Engineer: The target is an organic solvent tolerance-like N-terminal domain-containing protein from Aquificales, with this sequence: MAKSLLMVVLLLTSFLYAQTESNEKNKVPIVIEADSFEYDNKQKIAVYKDNVIVRKGDFTLWSNLMRVYFDENSKIKEIIAEGNVKFEKGLYKGKANKGIYNANKEIIRLIGNAMVKKKSNILEGDEIIYYMKEDKAVVIGKNKKVRTIIVPEEMNKKNKGKGK

The starting design is a 65-residue minibinder: SMIIVMVILVLMLLAMALTPPNSPEGKRIRRRFYRFAKRNPDEDSEELKKELEEEYPDEIKEVNQ

Backbone model:
Amino acid sequence: MAKSLLMVVLLLTSFLYAQTESNEKNKVPIVIEADSFEYDNKQKIAVYKDNVIVRKGDFTLWSNLMRVYFDENSKIKEIIAEGNVKFEKGLYKGKANKGIYNANKEIIRLIGNAMVKKKSNILEGDEIIYYMKEDKAVVIGKNKKVRTIIVPEEMNKKNKGKGK
Amino acid sequence: SMIIVMVILVLMLLAMALTPPNSPEGKRIRRRFYRFAKRNPDEDSEELKKELEEEYPDEIKEVNQ
Repeated sequence: MAKSLLMVVLLLTSFLYAQTESNEKNKVPIVIEADSFEYDNKQKIAVYKDNVIVRKGDFTLWSNLMRVYFDENSKIKEIIAEGNVKFEKGLYKGKANKGIYNANKEIIRLIGNAMVKKKSNILEGDEIIYYMKEDKAVVIGKNKKVRTIIVPEEMNKKNKGKGK
Repeated sequence: SMIIVMVILVLMLLAMALTPPNSPEGKRIRRRFYRFAKRNPDEDSEELKKELEEEYPDEIKEVNQ
């Protein structure tokens, strides 16, 4: 493509760009589906009831119920998913009885029969907590021990020559 | 450890999916994810990094500065 033609196109597109706002064509929306929806404006709570499905691109989350709590500025304060919570994106998967995202504390909790998985590597516990500010994850085993399953492909012993 | 890295990646994916894409919270989580994946590279996290680079090119350019 000729450089002078490219310069003309850039001038025209910058003018259109100023009129059409920042282009967000690559951003994927979050879609929430459920059997019913209720919004309590006094309490600022949105409730998605039964067969809840949250989609963002190839990420999917399922639950029986989801509550979204808003603050006084209509920003998300907390999201609580309840009942058979399951989510996946490709080989990344997780589940729990309940999931909580707290926006103010920047914490995620998976509560009750919590499990996270990537391929063959699995971590299970009664609760899994991620502290986003600290990049710290905690796994709690109240009723059962924390269980970790690791299948690293490169952990086979190397007792043969390494190719000297 | 590798398990902790996996757990953090899974939960960051969940956090990104639950936050509005155009919110300050969403942007902050994407920046944390990108930095974390960059510090803990493997073949699967590289795919996720590329996905963010394609979806949010200007944000990722800022992170790399």

How does it sit?

Analyst: All structures and outcomes here come from computation, not experiment. The binder's first helix lays hydrophobic side chains across the target's strands, against Phe59, Phe87, Tyr92, Ile108 and Tyr130. Its second helix forms salt bridges with target Glu106 and Asp135, and its third with several target lysines. This design is the reference until a candidate beats it.

Engineer: The first candidate combines D44Y and Y56W. Binder Asp44 touches target Tyr92 and pairs with Lys118 and Lys119, while binder Tyr56, in a loop, rests on target Lys27. Does it stick better?

Analyst: No, predicted binding is far worse. The binder has no reliable placement, so its new contacts are unknown. Removing a negative charge beside the lysines could hurt, but the two mutations cannot be separated here.

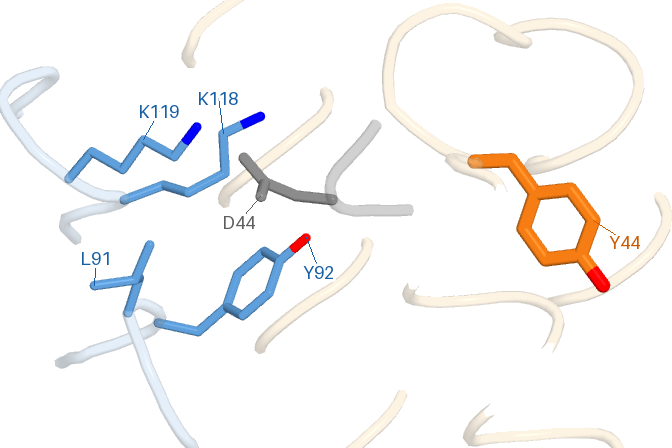
D44Y overlaid on the reference pose near target Tyr92, Lys118 and Lys119, with the old side chain gray, the new one orange and target residues blue. Only one of the repeated predictions is pictured each time, with dashes for its possible hydrogen bonds; the text follows the consensus of the predictions, so the two can differ.

Engineer: Binder Glu25, in the second helix, only grazes target Tyr101. How would you characterise E25V?

Analyst: Unfavourable: modelled binding suffers. Valine also just brushes that tyrosine, and binder Pro21 loses target Ile30. The local contacts explain little, though valine's branched side chain may suit the helix poorly.

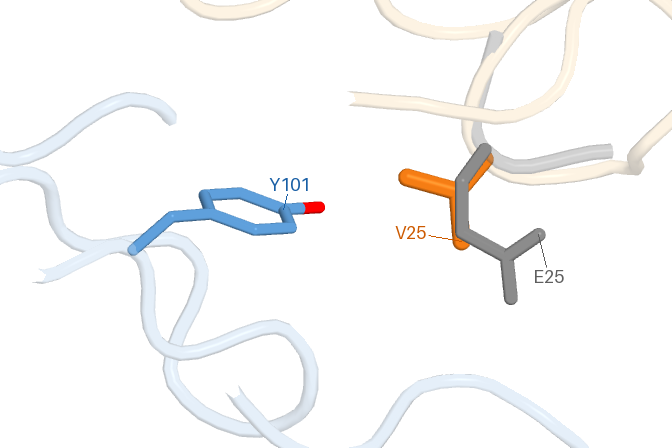
E25V beside target Tyr101.

Engineer: Y56V replaces the binder's loop tyrosine, which lies against target Lys27. Does the binder hold on any differently?

Analyst: Yes, it is predicted to lose much of its hold, and no dependable pose emerges. Valine may be too small to replace a ring lying along the lysine's hydrocarbon chain.

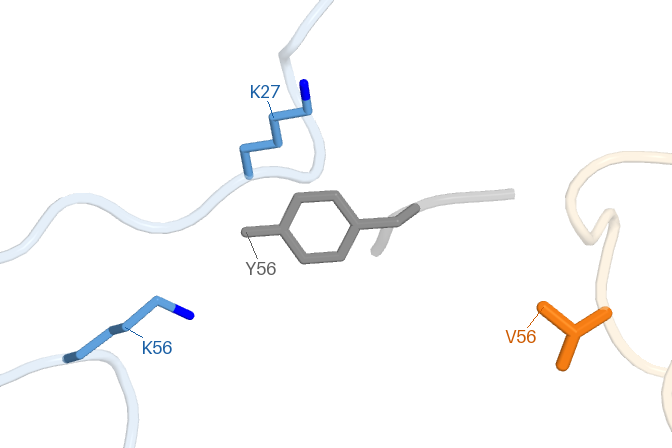
Y56V overlaid on the reference pose near target Lys27 and Lys56.

Engineer: Y56E puts an acid in place of that same ring on target Lys27. Does it favour binding or disfavour it?

Analyst: It strongly disfavours it in the prediction, again leaving the placement uncertain. An opposite charge is apparently no substitute for the tyrosine, which may also support the binder's own shape.

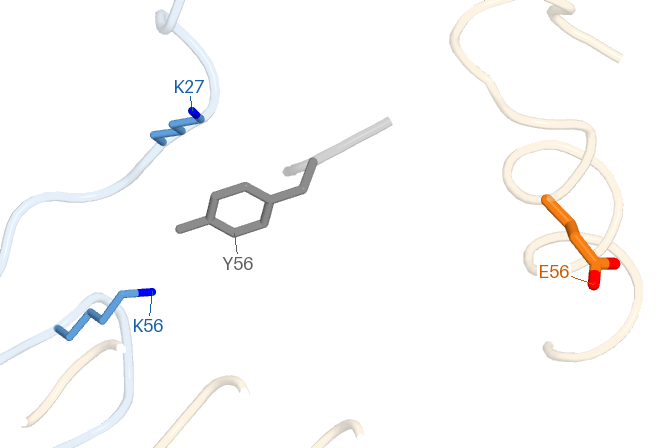
Y56E overlaid on the reference pose near target Lys27 and Lys56.

Engineer: Binder Glu55, in the third helix, touches target Lys27 and Val28, hydrogen-bonds to that valine's backbone and pairs with target Lys56. Is E55N better, worse or the same?

Analyst: Worse, as computed. Asparagine touches only target Asn26, and among other shifts binder Asp42 loses its salt bridge to target Lys118. The shorter, neutral side chain probably lacks the reach and charge to hold this stretch.

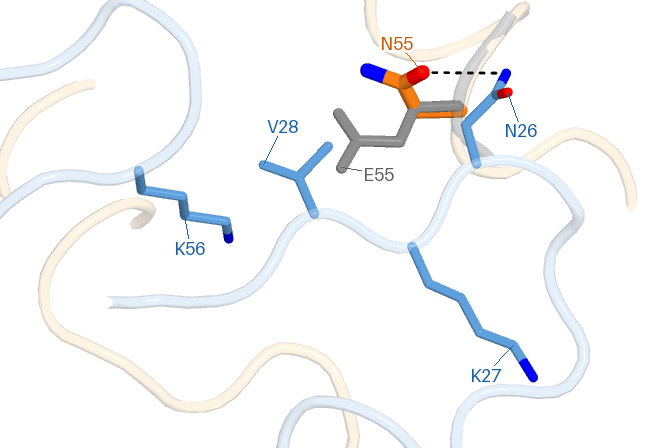
E55N with target Asn26, Lys27, Val28 and Lys56.

Engineer: Take L11F with L14F in the first helix. Binder Leu11 meets target Ile108, Leu110 and Tyr130, and binder Leu14 meets target Phe59 and Phe87. Do the rings make it stick better?

Analyst: No, they make predicted binding worse. Binder Phe11 keeps its partners and adds target Ile128, while binder Phe14 sits against target Leu61, Phe87 and Ile108. Added contact need not mean better fit. Crowding is possible, but this pair alone cannot say which ring is responsible.

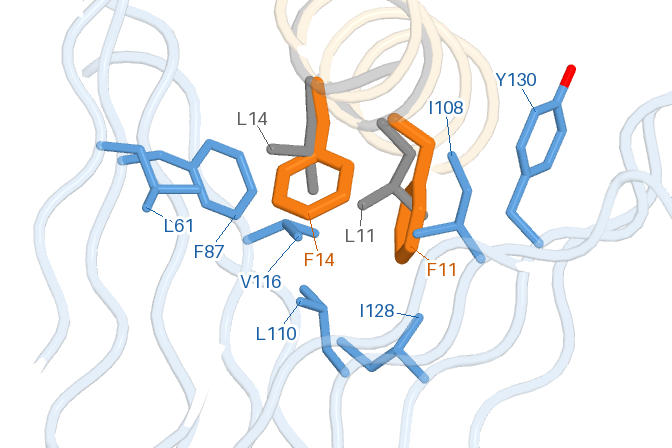
L11F and L14F among target Leu61, Phe87, Ile108, Leu110, Ile128 and Tyr130.

Engineer: E25R reverses the charge of the binder glutamate that skims target Tyr101. What is the effect?

Analyst: Neutral: expected binding is about the same, and the reference stays. Arginine hydrogen-bonds to target Asn104 and the backbones of Ile76 and Ala103. Losses elsewhere, including binder Thr19 against target Tyr101, may offset those gains.

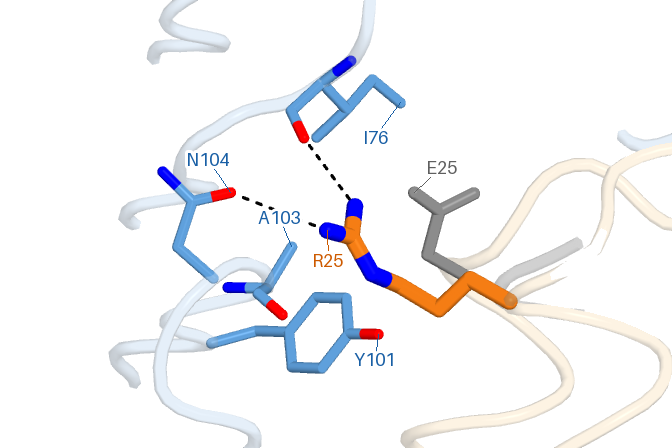
E25R with target Ile76, Tyr101, Ala103 and Asn104.

Engineer: D44E lengthens the third-helix acid that meets target Tyr92, Lys118 and Lys119. Does the hold change?

Analyst: Not really; it is modelled much as before, so the mutation is not kept. Glutamate preserves the salt bridges and the tyrosine contact. Flexible lysines can probably accommodate either length of acid.

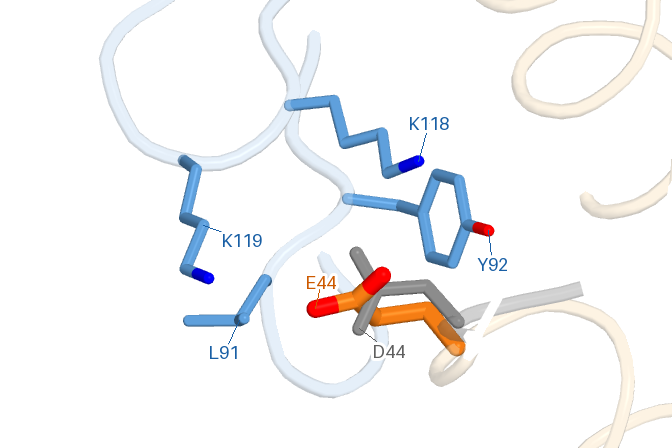
D44E with target Leu91, Tyr92, Lys118 and Lys119.

Engineer: Binder Ile29, in the second helix, touches target Met132, and binder Tyr56 touches target Lys27. Does I29R with Y56L favour binding?

Analyst: It heavily disfavours predicted binding, with no trustworthy pose to inspect. That fits the other replacements of the tyrosine, although the arginine's share is unknown.

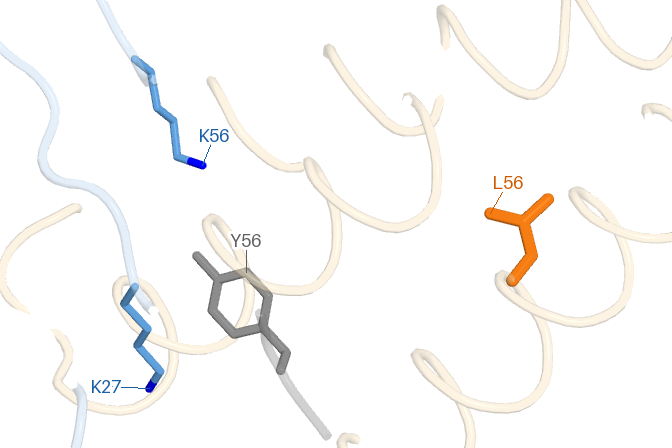
Y56L overlaid on the reference pose near target Lys27 and Lys56.

Engineer: Now L14F alone, changing the binder leucine on target Phe59 and Phe87. Better, worse or the same?

Analyst: Better by prediction, and it becomes the reference. The ring leaves target Phe59, keeps Phe87 and reaches Leu61, Gly99, Ile100 and Ile108. It seems to fill hydrophobic space that leucine leaves open. This also points to L11F as the liability in the earlier pair, at least alongside L14F.

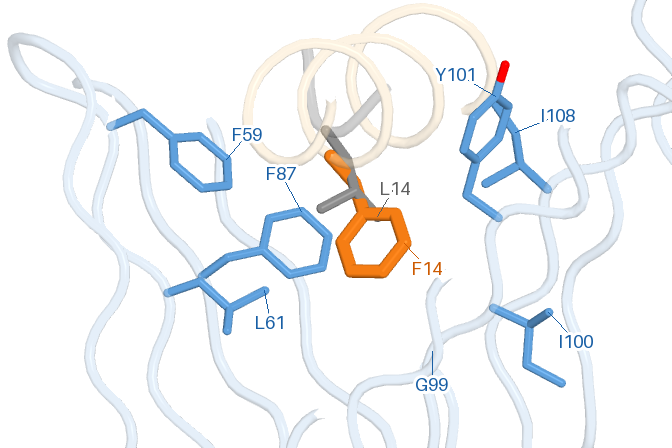
L14F among target Phe59, Leu61, Phe87, Gly99, Ile100 and Ile108.

Engineer: On that background come M12Y and M16L, both in the first helix. Binder Met12 touches target Tyr130, while binder Met16 has no consistent partner. Does this candidate stick better?

Analyst: Yes, computed binding improves, and both mutations join the reference. Binder Tyr12 spans target Tyr130 and Met132, whereas binder Leu16 only brushes target Ile30 and Lys56. The ring's broader packing is a plausible reason, but leucine could help by steadying the helix, so neither gets sole credit.

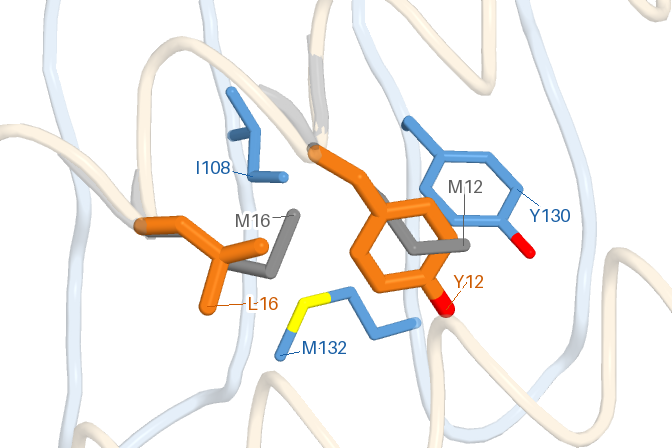
The M12Y and M16L candidate, with target Ile108, Tyr130 and Met132.

Engineer: Binder Leu13, in the first helix, now lies against target Phe59 and Lys89, and binder Pro21, in the following loop, against target Ile30. Characterise L13F with P21Q.

Analyst: Very unfavourable: predicted binding suffers badly. The phenylalanine adds target Tyr92, and the glutamine hydrogen-bonds with target Gln19 and Val28. However, binder Ile3, Ile4 and Asn22 lose their links to target Ile122, Ala137 and Lys27, respectively. Either added bulk or a looser loop might unsettle the helix.

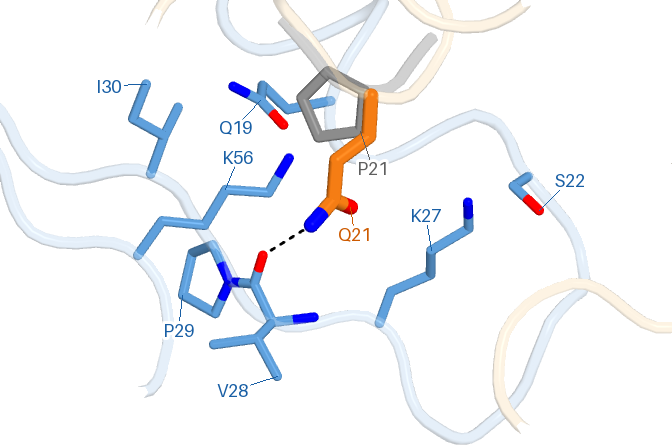
P21Q near target Gln19, Lys27, Val28, Ile30 and Lys56.

Engineer: Binder Val10, in the first helix, nestles among target Phe87, Tyr92 and Val116, and the binder's loop residue Thr19 touches target Tyr101. With V10A and T19V, does it hold differently?

Analyst: Yes, its modelled hold weakens. Binder Val19 retains the threonine's partner, but binder Ala10 keeps only target Tyr92. Alanine may leave a gap, though the pair does not isolate that effect.

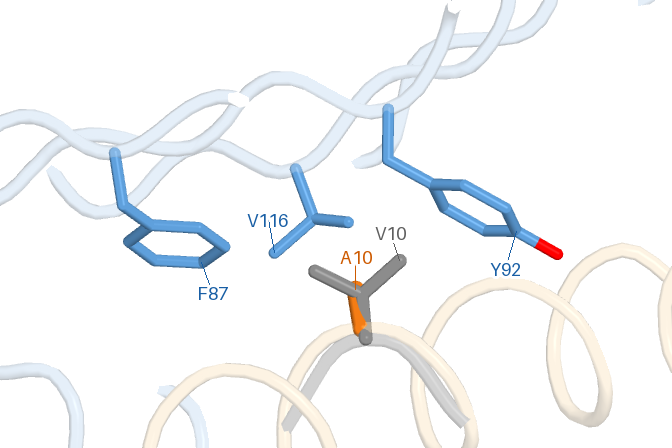
V10A, from the candidate with T19V, beside target Phe87, Tyr92 and Val116.

Engineer: Does L13F by itself, replacing the leucine on target Phe59 and Lys89, favour or disfavour binding?

Analyst: It sharply disfavours it in the prediction, so the damage does not require P21Q. The ring again adds target Tyr92, while binder Leu48 loses that tyrosine and binder Ile3 and Ile4 lose the same partners as before. The extra bulk may disturb how the helices are seated.

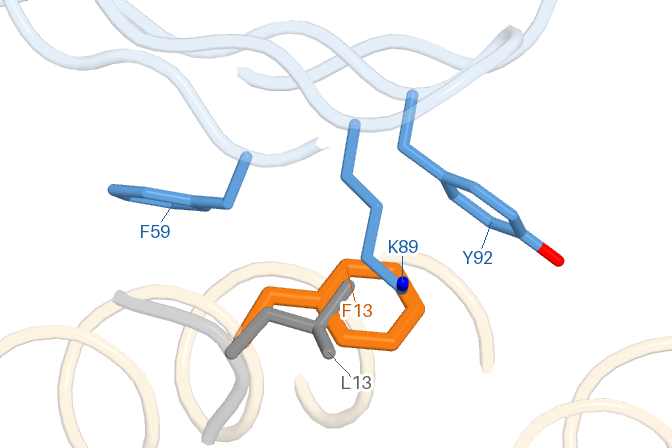
L13F with target Phe59, Lys89 and Tyr92.

Engineer: How does V10A alone compare with the reference, trimming the valine among target Phe87, Tyr92 and Val116?

Analyst: Worse, as computed. Alanine again loses target Phe87 and Val116, supporting the idea that valine's methyl groups fill useful hydrophobic space.

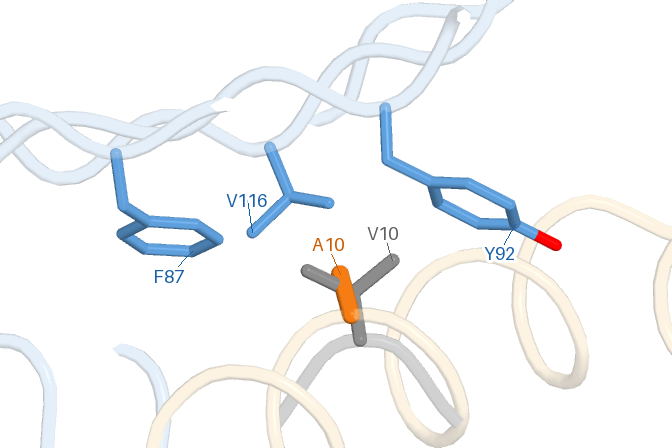
V10A beside target Phe87, Tyr92 and Val116.

Engineer: Consider V10T with E25L. Binder Val10 has those same neighbours, and in this reference binder Glu25 touches target Ile76 and hydrogen-bonds to its backbone. Does the candidate stick better?

Analyst: No, predicted binding is far worse. Threonine keeps target Phe87 and Val116 but loses Tyr92. Leucine gives up the hydrogen bond and rests on target Tyr101 and Ala103. A hydroxyl in an oily site and the missing bond could each contribute.

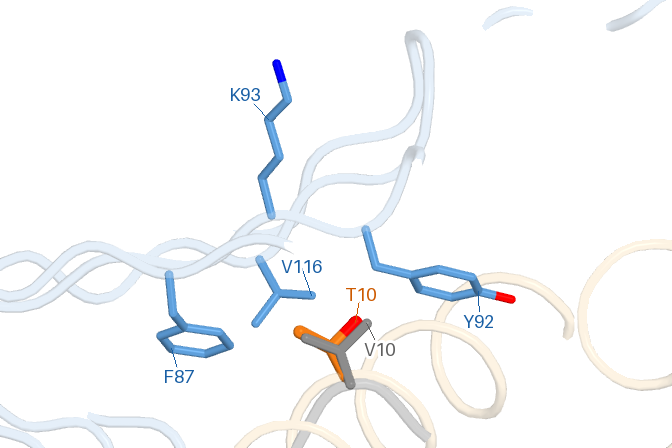
V10T with target Phe87, Tyr92, Lys93 and Val116.

Engineer: Which design is best overall?

Analyst: The one carrying M12Y, L14F and M16L, which has a confidently modelled interface and is predicted to bind far better than the start: SMIIVMVILVLYLFALALTPPNSPEGKRIRRRFYRFAKRNPDEDSEELKKELEEEYPDEIKEVNQ

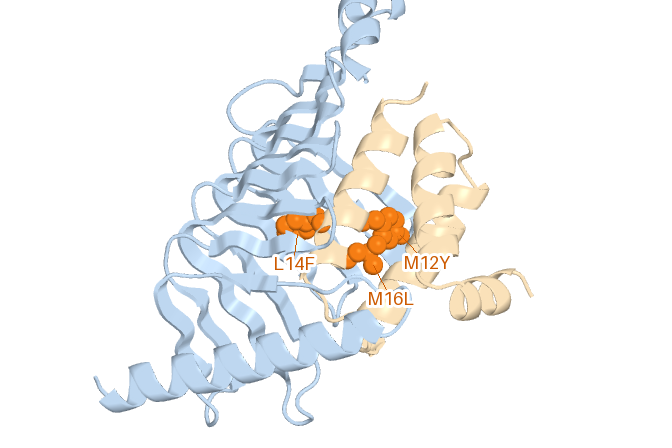
The whole final complex, with the target pale blue, the binder pale orange, and M12Y, L14F and M16L as orange spheres.

Engineer: What does this target want from a binder?

Analyst: The predictions favour a hydrophobic helix across the target's strands, with side chains sized to each site. Binder position 14 benefits from phenylalanine against target Leu61, Phe87 and Ile108, and position 10 prefers valine to alanine. Tyrosine at 12 and leucine at 16 help as a pair. Positions 11 and 13 are better left as leucine: phenylalanine hurts at 11 alongside the ring at 14, and hurts greatly at 13.

Around that helix, the predictions favour keeping binder Tyr56 against target Lys27, since every candidate lacking it fares far worse, and binder Glu55 within reach of the backbone of target Val28. Either acid serves at binder position 44 near the target's lysines, and position 25 accepts glutamate or arginine more readily than valine. They argue against trading these anchors away, or adding bulk merely because it touches more of the target.